# Shaping a minibinder against a DUF3297 protein

An arginine, long and positively charged, sits in a loop of the target, a DUF3297 domain-containing protein from Malikia. Neighboring strands complete the site. The binder has 66 residues and presents two helices joined by a loop.

Target sequence: MSDNRPALPDHLSIDPRSPHHVAAVFEHDIGILFNGKDRSDVCEYCISEGWVKVPAGKTVDRKGFPLLIKLKGQVEVFYR

Starting binder: QNKKKIIIELMKELLSLQKSFRNFSEFIIDYFKKGGSDHIDEFIKIYKMLLRWYIEVKEKLKKALQ

Predicted starting complex, target first:
């Protein structure tokens, strides 16, 4: 009975070009609680700084990419 | 010729910006409808960024029409 999945980092991004991208953890199904509520739309989180970045609906930025909004709050992460 | 291309590109940018204002407002409406009551400072910050973008496009258009 051992869990060989890598520890979930304090700071993680789904963007492969981010220095906070850790490919190994994405081999598994990651759960994120934001202020106690499970969110499936998190693109980046930081536990120690207490925030998540999520798409603001269909909103796009000047370059046409999804506009991400930083929401400050309590972050908990786990493997499903 | 060149001026027409510049104006067309600025109008396309303005259309994209108008869409972003609408979509962000819809996101905020949905957030409050689902019981949200926080993050207002961040919402205001995003509107300020969209407004700054609008002002930049408007000034470029004004210059191109002279």
């Amino acid at each position: 009975m051992s869990d060989n999945r890598p520890a979930l980092p304090d700071h993680l991004s789904i963007d492969p070009r981010s220095p906070h991208h850790v490919a190994a953890v994405f081999e598994h199904d990651i759960g994120i609680l934001f202020n106690g509520k499970d969110r499936s739309d998190v693109c980046e989180y930081c536990i120690s700084e207490g925030w998540v970045k999520v798409p603001a609906g269909k909103t796009v930025d000047r370059k046409g990419f999804p506009l991400l909004i930083k929401l400050k709050g309590q972050v908990e992460v786990f493997y499903r | 010729q060149n001026k027409k291309k510049i104006i067309i590109e600025l109008m396309k940018e303005l259309l994209s910006l108008q869409k972003s204002f609408r979509n962000f407002s819809e996101f905020i409406i949905d957030y409050f409808k689902k019981g949200g009551s926080d993050h207002i400072d961040e919402f205001i910050k995003i509107y300020k960024m969209l407004l700054r973008w609008y002002i930049e496009v408007k000034e470029k258009l004004k210059k191109a029409l002279q």

All structures and binding outcomes here are computed predictions, not measurements. Each design edits the running best, initially the starting binder, and is compared with it. Edits always refer to binder residues.

## Alanine in place of Lys34, glutamine in place of Trp53

Which word fits this design's binding: stronger or weaker?

Prediction: Weaker. Trp53, on the second helix, lies against the target's Asp61 and Arg62, while the smaller glutamine reaches only Arg62. Position 34 makes no lasting contact either way, so lost packing is the likelier cause.

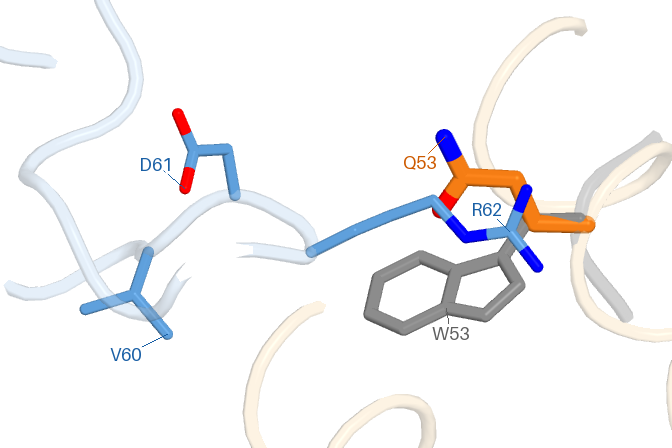
Glutamine in place of Trp53 near the target's Asp61 and Arg62, with the old side chain gray, the new orange and target residues blue. Throughout, dashed lines are the polar contacts of just the one model drawn; the text counts only contacts that most of the models share.

## Arginine in place of Lys19, leucine in place of Phe24, asparagine in place of His39

Tighter or looser binding after these edits?

Prediction: Tighter. In the binder's loop, Asn39 trades histidine's contact with the target's Phe34 for packing and a backbone hydrogen bond at Lys72, keeping Leu71. The binder's Asp41 gains a salt bridge to that same lysine.

On the first helix, Leu24 gives up packing on the target's Ala56 and Ile69, and position 19 stays out of contact. The new grip on the target's Lys72 plausibly helps, though no edit is isolated. All three carry forward.

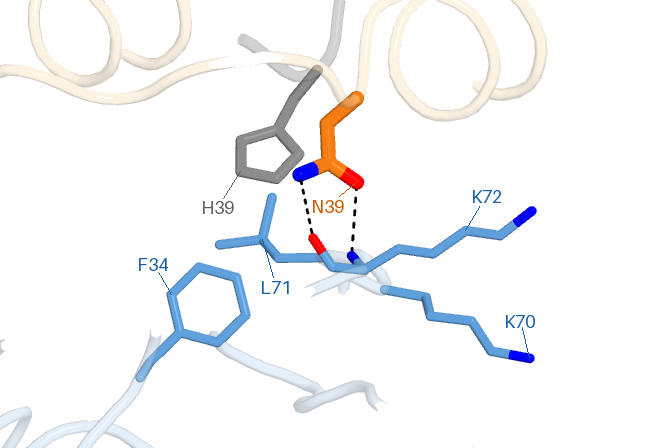
Asparagine in place of His39 near the target's Phe34, Leu71 and Lys72.

## Asparagine in place of Leu24, leucine in place of Phe27

Would swapping the running best for this design improve binding?

Prediction: No, a large setback. Previously, Phe27 covers the target's Ala56 and Ile69, and Leu24's backbone hydrogen-bonds to the target's Thr59. The design has no reliable placement, so new contacts are unknown. A polar residue and a smaller one may suit this nonpolar patch poorly.

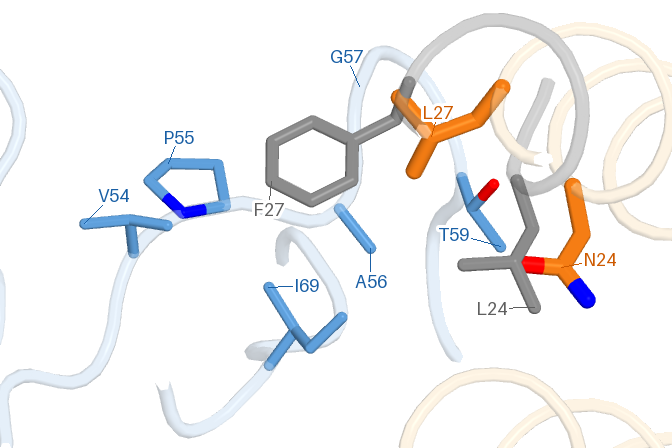
Asparagine in place of Leu24 and leucine in place of Phe27 near the target's Ala56, Thr59 and Ile69.

## Tyrosine in place of Glu13, glutamate in place of Tyr31

Do these first-helix edits reduce binding?

Prediction: Yes, sharply. Tyr13 only grazes the target's Arg62, where glutamate makes a salt bridge. Glu31 exchanges packing on the target's Leu71 for a salt bridge to Arg39. The binder shifts and loses links to the target's Val60 and Lys72, which one new charge pair apparently cannot offset.

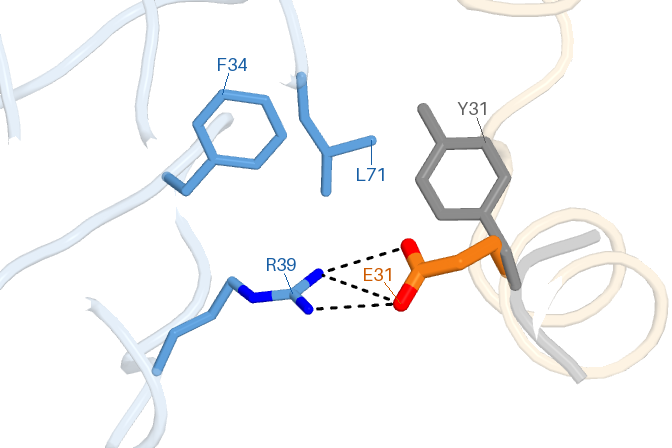
Glutamate in place of Tyr31 near the target's Arg39 and Leu71.

## Glutamate in place of Asn23, serine in place of Met49, phenylalanine in place of Glu56

Is binding better after these edits, or not?

Prediction: Not better, but worse. Glu23 adds hydrogen bonds to the target's Thr59, but the binder's Ser20 and Leu24 lose theirs to the same loop. On the second helix, Ser49 loses methionine's packing on the target's Leu67, and Phe56 loses the salt bridge to Arg62. The losses seem to outweigh the gains.

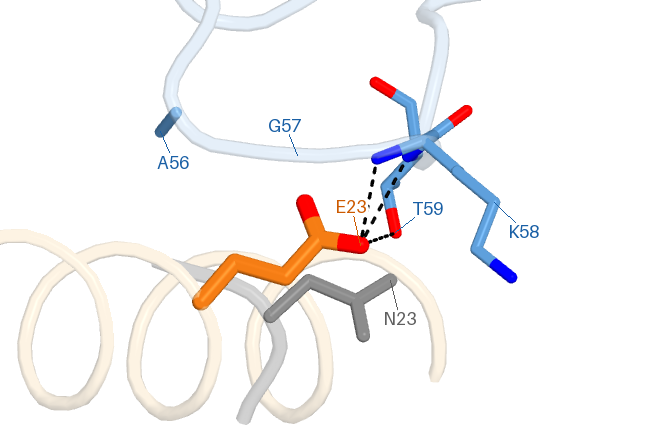
Glutamate in place of Asn23 near the target's Lys58 and Thr59.

## Tyrosine in place of Asn39, tryptophan in place of Met49

Does this design bind more strongly or more weakly?

Prediction: Much more weakly. Bulky rings replace the side chains that meet the target's Leu71 and Lys72 (Asn39) and Leu67 (Met49). Crowding is possible, but with no dependable bound arrangement, the cause is uncertain.

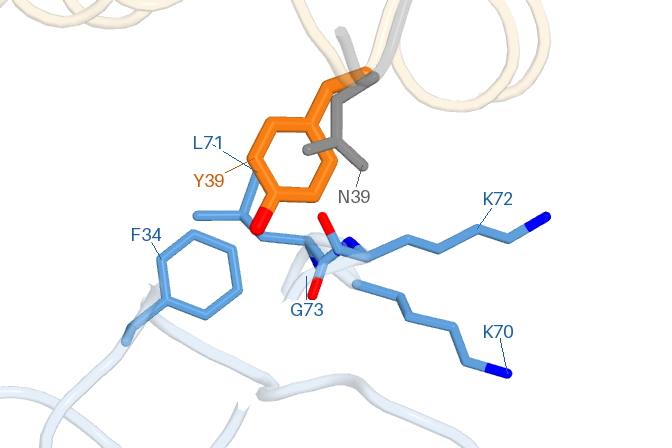
Tyrosine in place of Asn39, overlaid on the earlier design's pose, near the target's Leu71 and Lys72.

## Phenylalanine in place of Leu24, leucine in place of Phe27

Tighter or looser once these residues trade places?

Prediction: Far looser. Phe24 regains packing on the target's Ala56 and Ile69, while Leu27 keeps Ala56 but loses Ile69. Both designs with Leu27 fare badly, suggesting that a ring at 24 cannot substitute for one at 27.

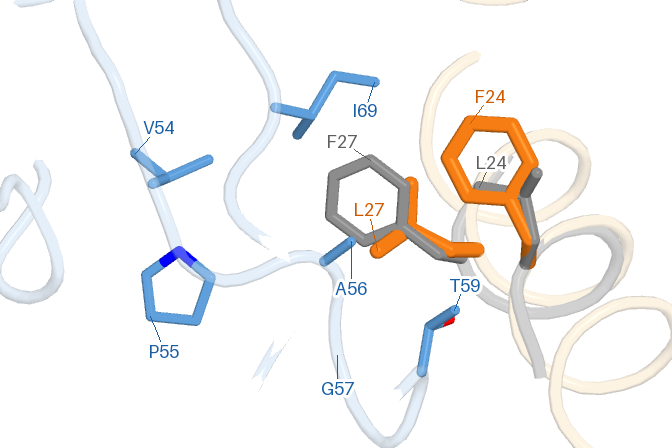
Phenylalanine in place of Leu24 and leucine in place of Phe27 near the target's Ala56 and Ile69.

## Alanine in place of Ile46 and of Val57

Would adopting this design improve binding?

Prediction: Yes, an improvement. On the second helix, Ala46 only brushes the target's Ile69, which isoleucine packs against, and position 57 has no stable contact before or after. The binder's Glu42 now meets the target's Lys70, and the binder's Lys60 no longer sits near the like-charged Arg62 of the target. Smaller side chains may let the helix settle better. Both edits carry forward.

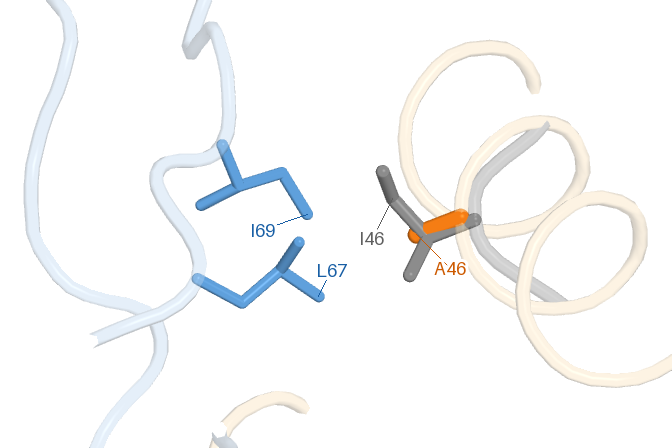
Alanine in place of Ile46 near the target's Leu67 and Ile69.

## Aspartate in place of Glu13, glutamate in place of Trp53

Does this pair reduce binding?

Prediction: Yes, it does. The shorter Asp13 loses a faint contact with the target's Arg62. Glu53 touches that arginine without forming a salt bridge and gives up tryptophan's packing on the target's Asp61. Negative charge alone seems insufficient without suitable geometry.

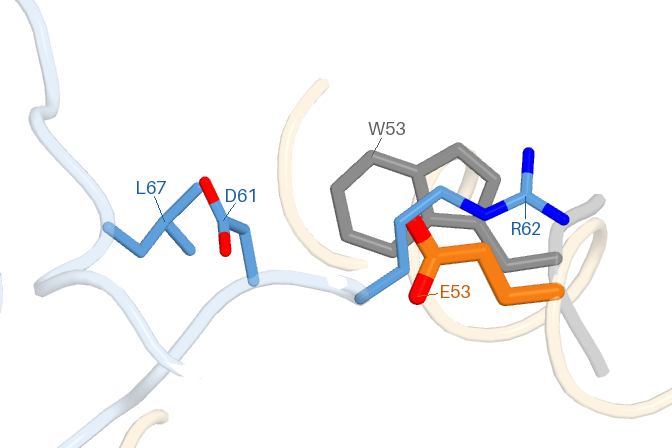
Glutamate in place of Trp53 near the target's Asp61 and Arg62.

## Glutamine in place of Leu24, glycine in place of Arg52

Is binding better with these edits, or not?

Prediction: It is much worse. Leu24 contributes a backbone hydrogen bond to the target's Thr59, and Arg52 only skims the target's Arg62. The new design cannot be placed with confidence. Position 24 may need a nonpolar side chain, or flexible glycine may destabilize the second helix.

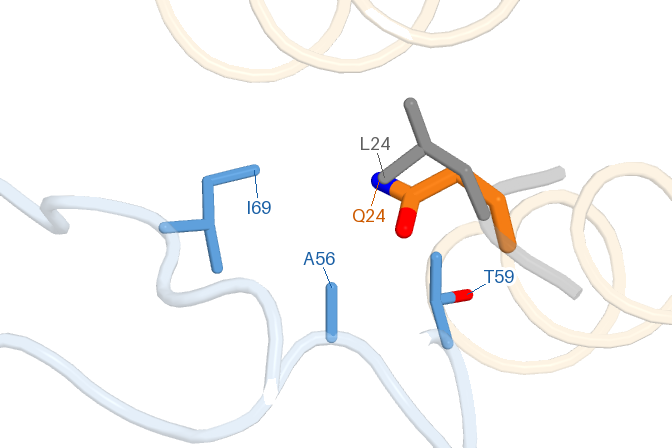
Glutamine in place of Leu24 near the target's Ala56, Thr59 and Ile69.

## Histidine in place of Asn39, tyrosine in place of Phe43

Pick the word for this design's binding: stronger or weaker?

Prediction: Weaker, by a wide margin. His39 regains the target's Phe34 but loses the backbone hydrogen bond to Lys72. Tyr43, on the second helix, keeps the target's Ile69 but exchanges Leu71 for Ala56, while the binder's Phe27 loses the target's Val54 and Ile69. The added hydroxyl may disrupt this nonpolar cluster, though either edit could be responsible.

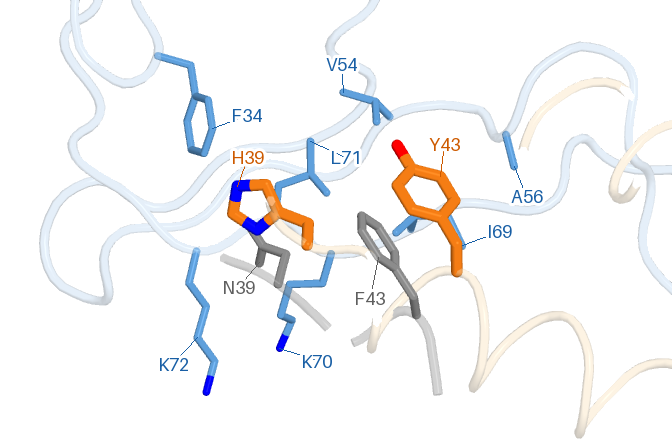
Histidine in place of Asn39 and tyrosine in place of Phe43 near the target's Ile69, Leu71 and Lys72.

## Phenylalanine in place of Leu24, aspartate in place of Glu56

Tighter or looser binding with this pair?

Prediction: Neither, really, so the running best stays. Phe24 adds packing on the target's Ala56 and Ile69, while the shorter Asp56 loses the salt bridge to Arg62. Phenylalanine looks tolerable at 24, which points further toward Leu27 in the earlier exchange.

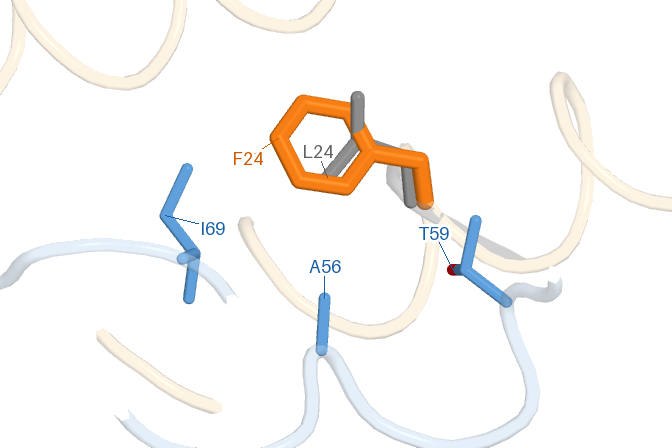
Phenylalanine in place of Leu24 near the target's Ala56, Thr59 and Ile69.

## Aspartate in place of Asn39 and of Arg52

Would switching to this design improve binding?

Prediction: No, a major setback. Asp39 keeps the backbone hydrogen bond to the target's Lys72 but stops packing against it, and the binder's Asp41 loses its salt bridge there. Position 52 hardly meets the target's Arg62 either way. Another negative charge may unsettle the binder's already acidic loop region.

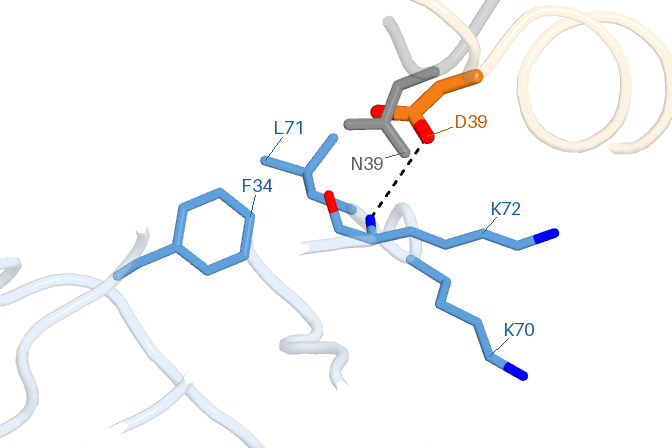
Aspartate in place of Asn39 near the target's Leu71 and Lys72.

## Glutamine in place of Trp53, glutamate in place of Lys60

Do these second-helix edits reduce binding?

Prediction: No, they increase it. Glu60 makes a salt bridge to the target's Arg62, where lysine has no lasting contact. Gln53 gives up the target's Asp61 but hydrogen-bonds to Arg62's backbone. The binder's Glu13, Leu17 and Ala57 also close around that arginine, although Glu56 loses its salt bridge.

Gln53 appears earlier in a design predicted to be weaker, so its value probably depends on neighbors such as Glu60 and Ala57. Both edits carry forward.

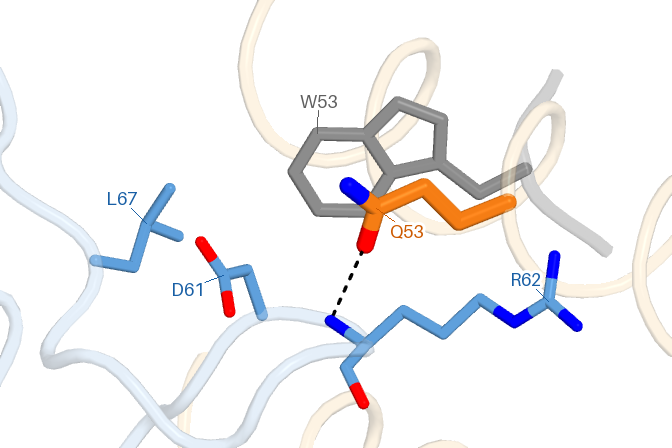
Glutamine in place of Trp53 near the target's Asp61 and Arg62.

## Asparagine in place of Glu13, alanine in place of Glu56

Is binding better after this pair, or not?

Prediction: No, it is far worse. Neutral Asn13 still touches the target's Arg62 but cannot keep glutamate's salt bridge, and the binder's Leu17 loses contact there too. Ala56 gives up only a glancing contact, making position 13 the likelier cause.

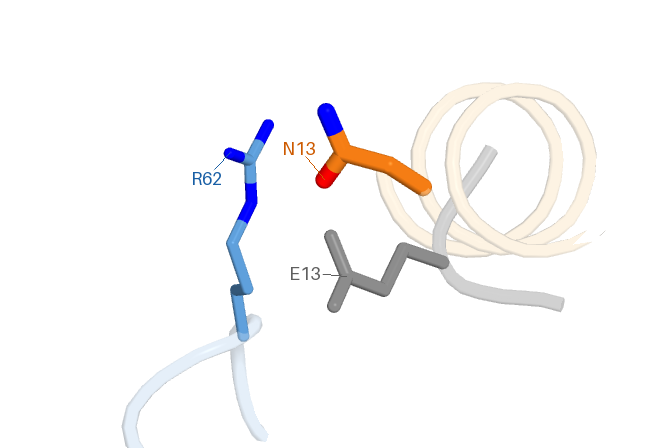
Asparagine in place of Glu13 near the target's Arg62.

## Glutamate in place of Gln18, arginine in place of Lys58

Is this design's binding stronger or weaker?

Prediction: Neither; about equal. These positions, one on each helix, make no sustained target contact before or after, which probably explains the tolerance. Neither edit is kept.

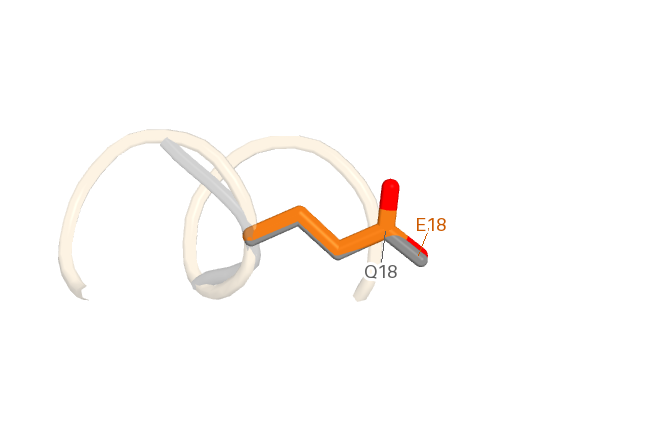
Glutamate in place of Gln18, with no target residue near enough to draw.

## Arginine in place of Glu56, proline in place of Ala57

Tighter or looser after these neighboring edits?

Prediction: Much looser. Where glutamate only grazes the target's Arg62, Arg56 presses a like charge against it. Pro57 retains alanine's contact with that residue, but proline tends to break helices. Repulsion, distortion or both may be responsible.

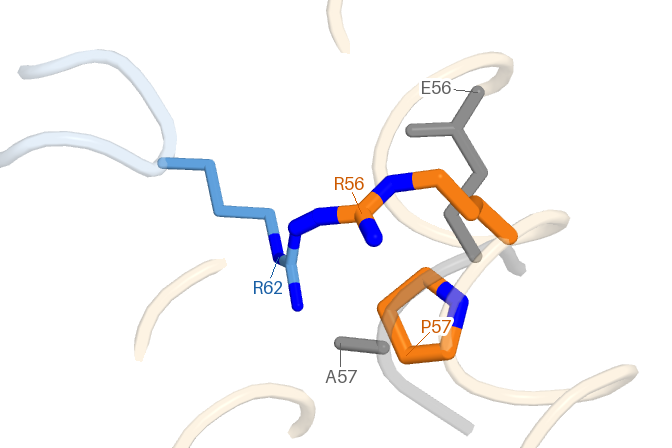
Arginine in place of Glu56 and proline in place of Ala57 near the target's Arg62.

## Alanine in place of Lys34, aspartate in place of Glu56

Would replacing the running best with this design improve binding?

Prediction: No, it is a lateral change, and is not kept. Ala34 loses a backbone hydrogen bond to the target's Lys37, and Asp56 touches the target's Arg62 as lightly as glutamate does. Both contacts appear peripheral.

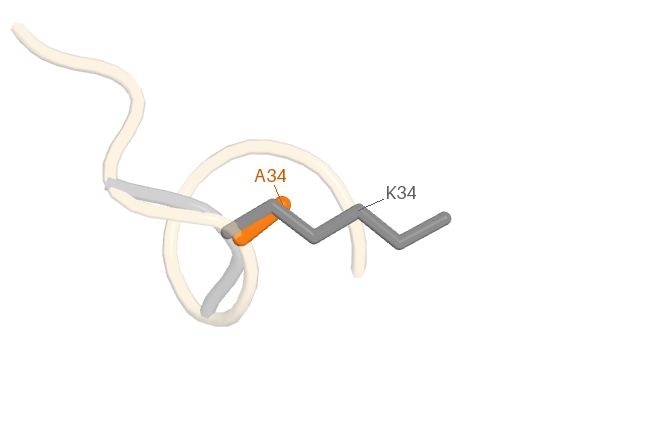
Alanine in place of Lys34, with no target residue close enough to show.

## Serine in place of Glu13, valine in place of Phe43

Do these smaller side chains reduce binding?

Prediction: Yes, greatly. Ser13 loses the salt bridge and most contact with the target's Arg62. Val43 reaches neither Ile69 nor Leu71 of the target, both of which phenylalanine covers. Two separate anchors weaken together, so their shares are unknown.

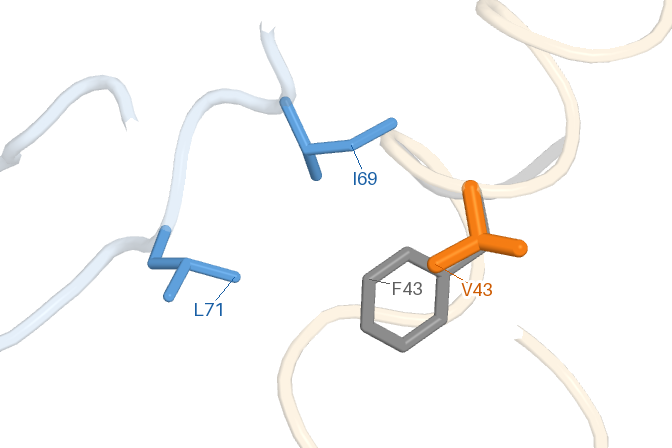
Valine in place of Phe43 near the target's Ile69 and Leu71.

## The overall best design

The best design carries Arg19, Leu24, Asn39, Ala46, Gln53, Ala57 and Glu60. It is predicted to bind far better than the starting binder, and its interface is modelled with confidence.

Final binder: QNKKKIIIELMKELLSLQRSFRNLSEFIIDYFKKGGSDNIDEFIKAYKMLLRQYIEAKEELKKALQ

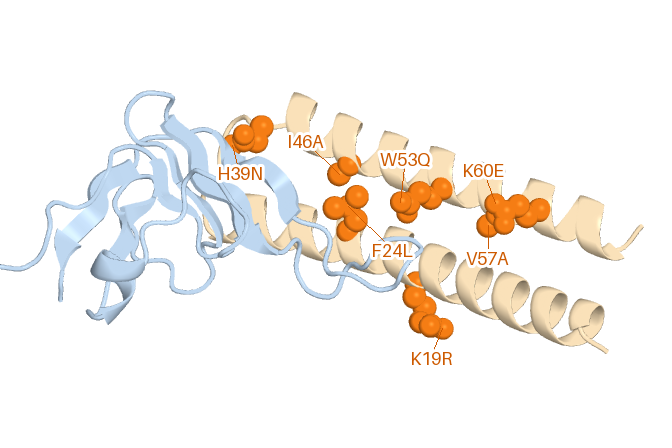
The final complex, with the target pale blue, the binder pale orange and side chains that differ from the start as orange spheres.

## What this target wants from a binder

The predictions favor surrounding the target's Arg62 with glutamates at binder positions 13 and 60, a hydrogen-bonding glutamine at 53, and packing from Leu17 and Ala57.

For the target's nonpolar patch of Val54, Ala56, Ile69 and Leu71, they favor phenylalanines at binder positions 27 and 43, flanked by Tyr31, with leucine or phenylalanine at 24 and a small residue at 46. The binder's Ser20, Asn23 and Leu24 hold the target's loop from Lys58 to Val60, and Met49 covers the target's Leu67. At the target's Lys72, they favor a compact, neutral Asn39 supported by acidic Asp41 and Glu42.

Because edits come in groups, the cautions are inferences. The predictions argue against shrinking either phenylalanine, adding a hydroxyl at 43, making 24 polar, placing rings or negative charge at 39, and shortening or neutralizing Glu13. They also disfavor positive charge beside the target's Arg62, and glycine or proline within the second helix.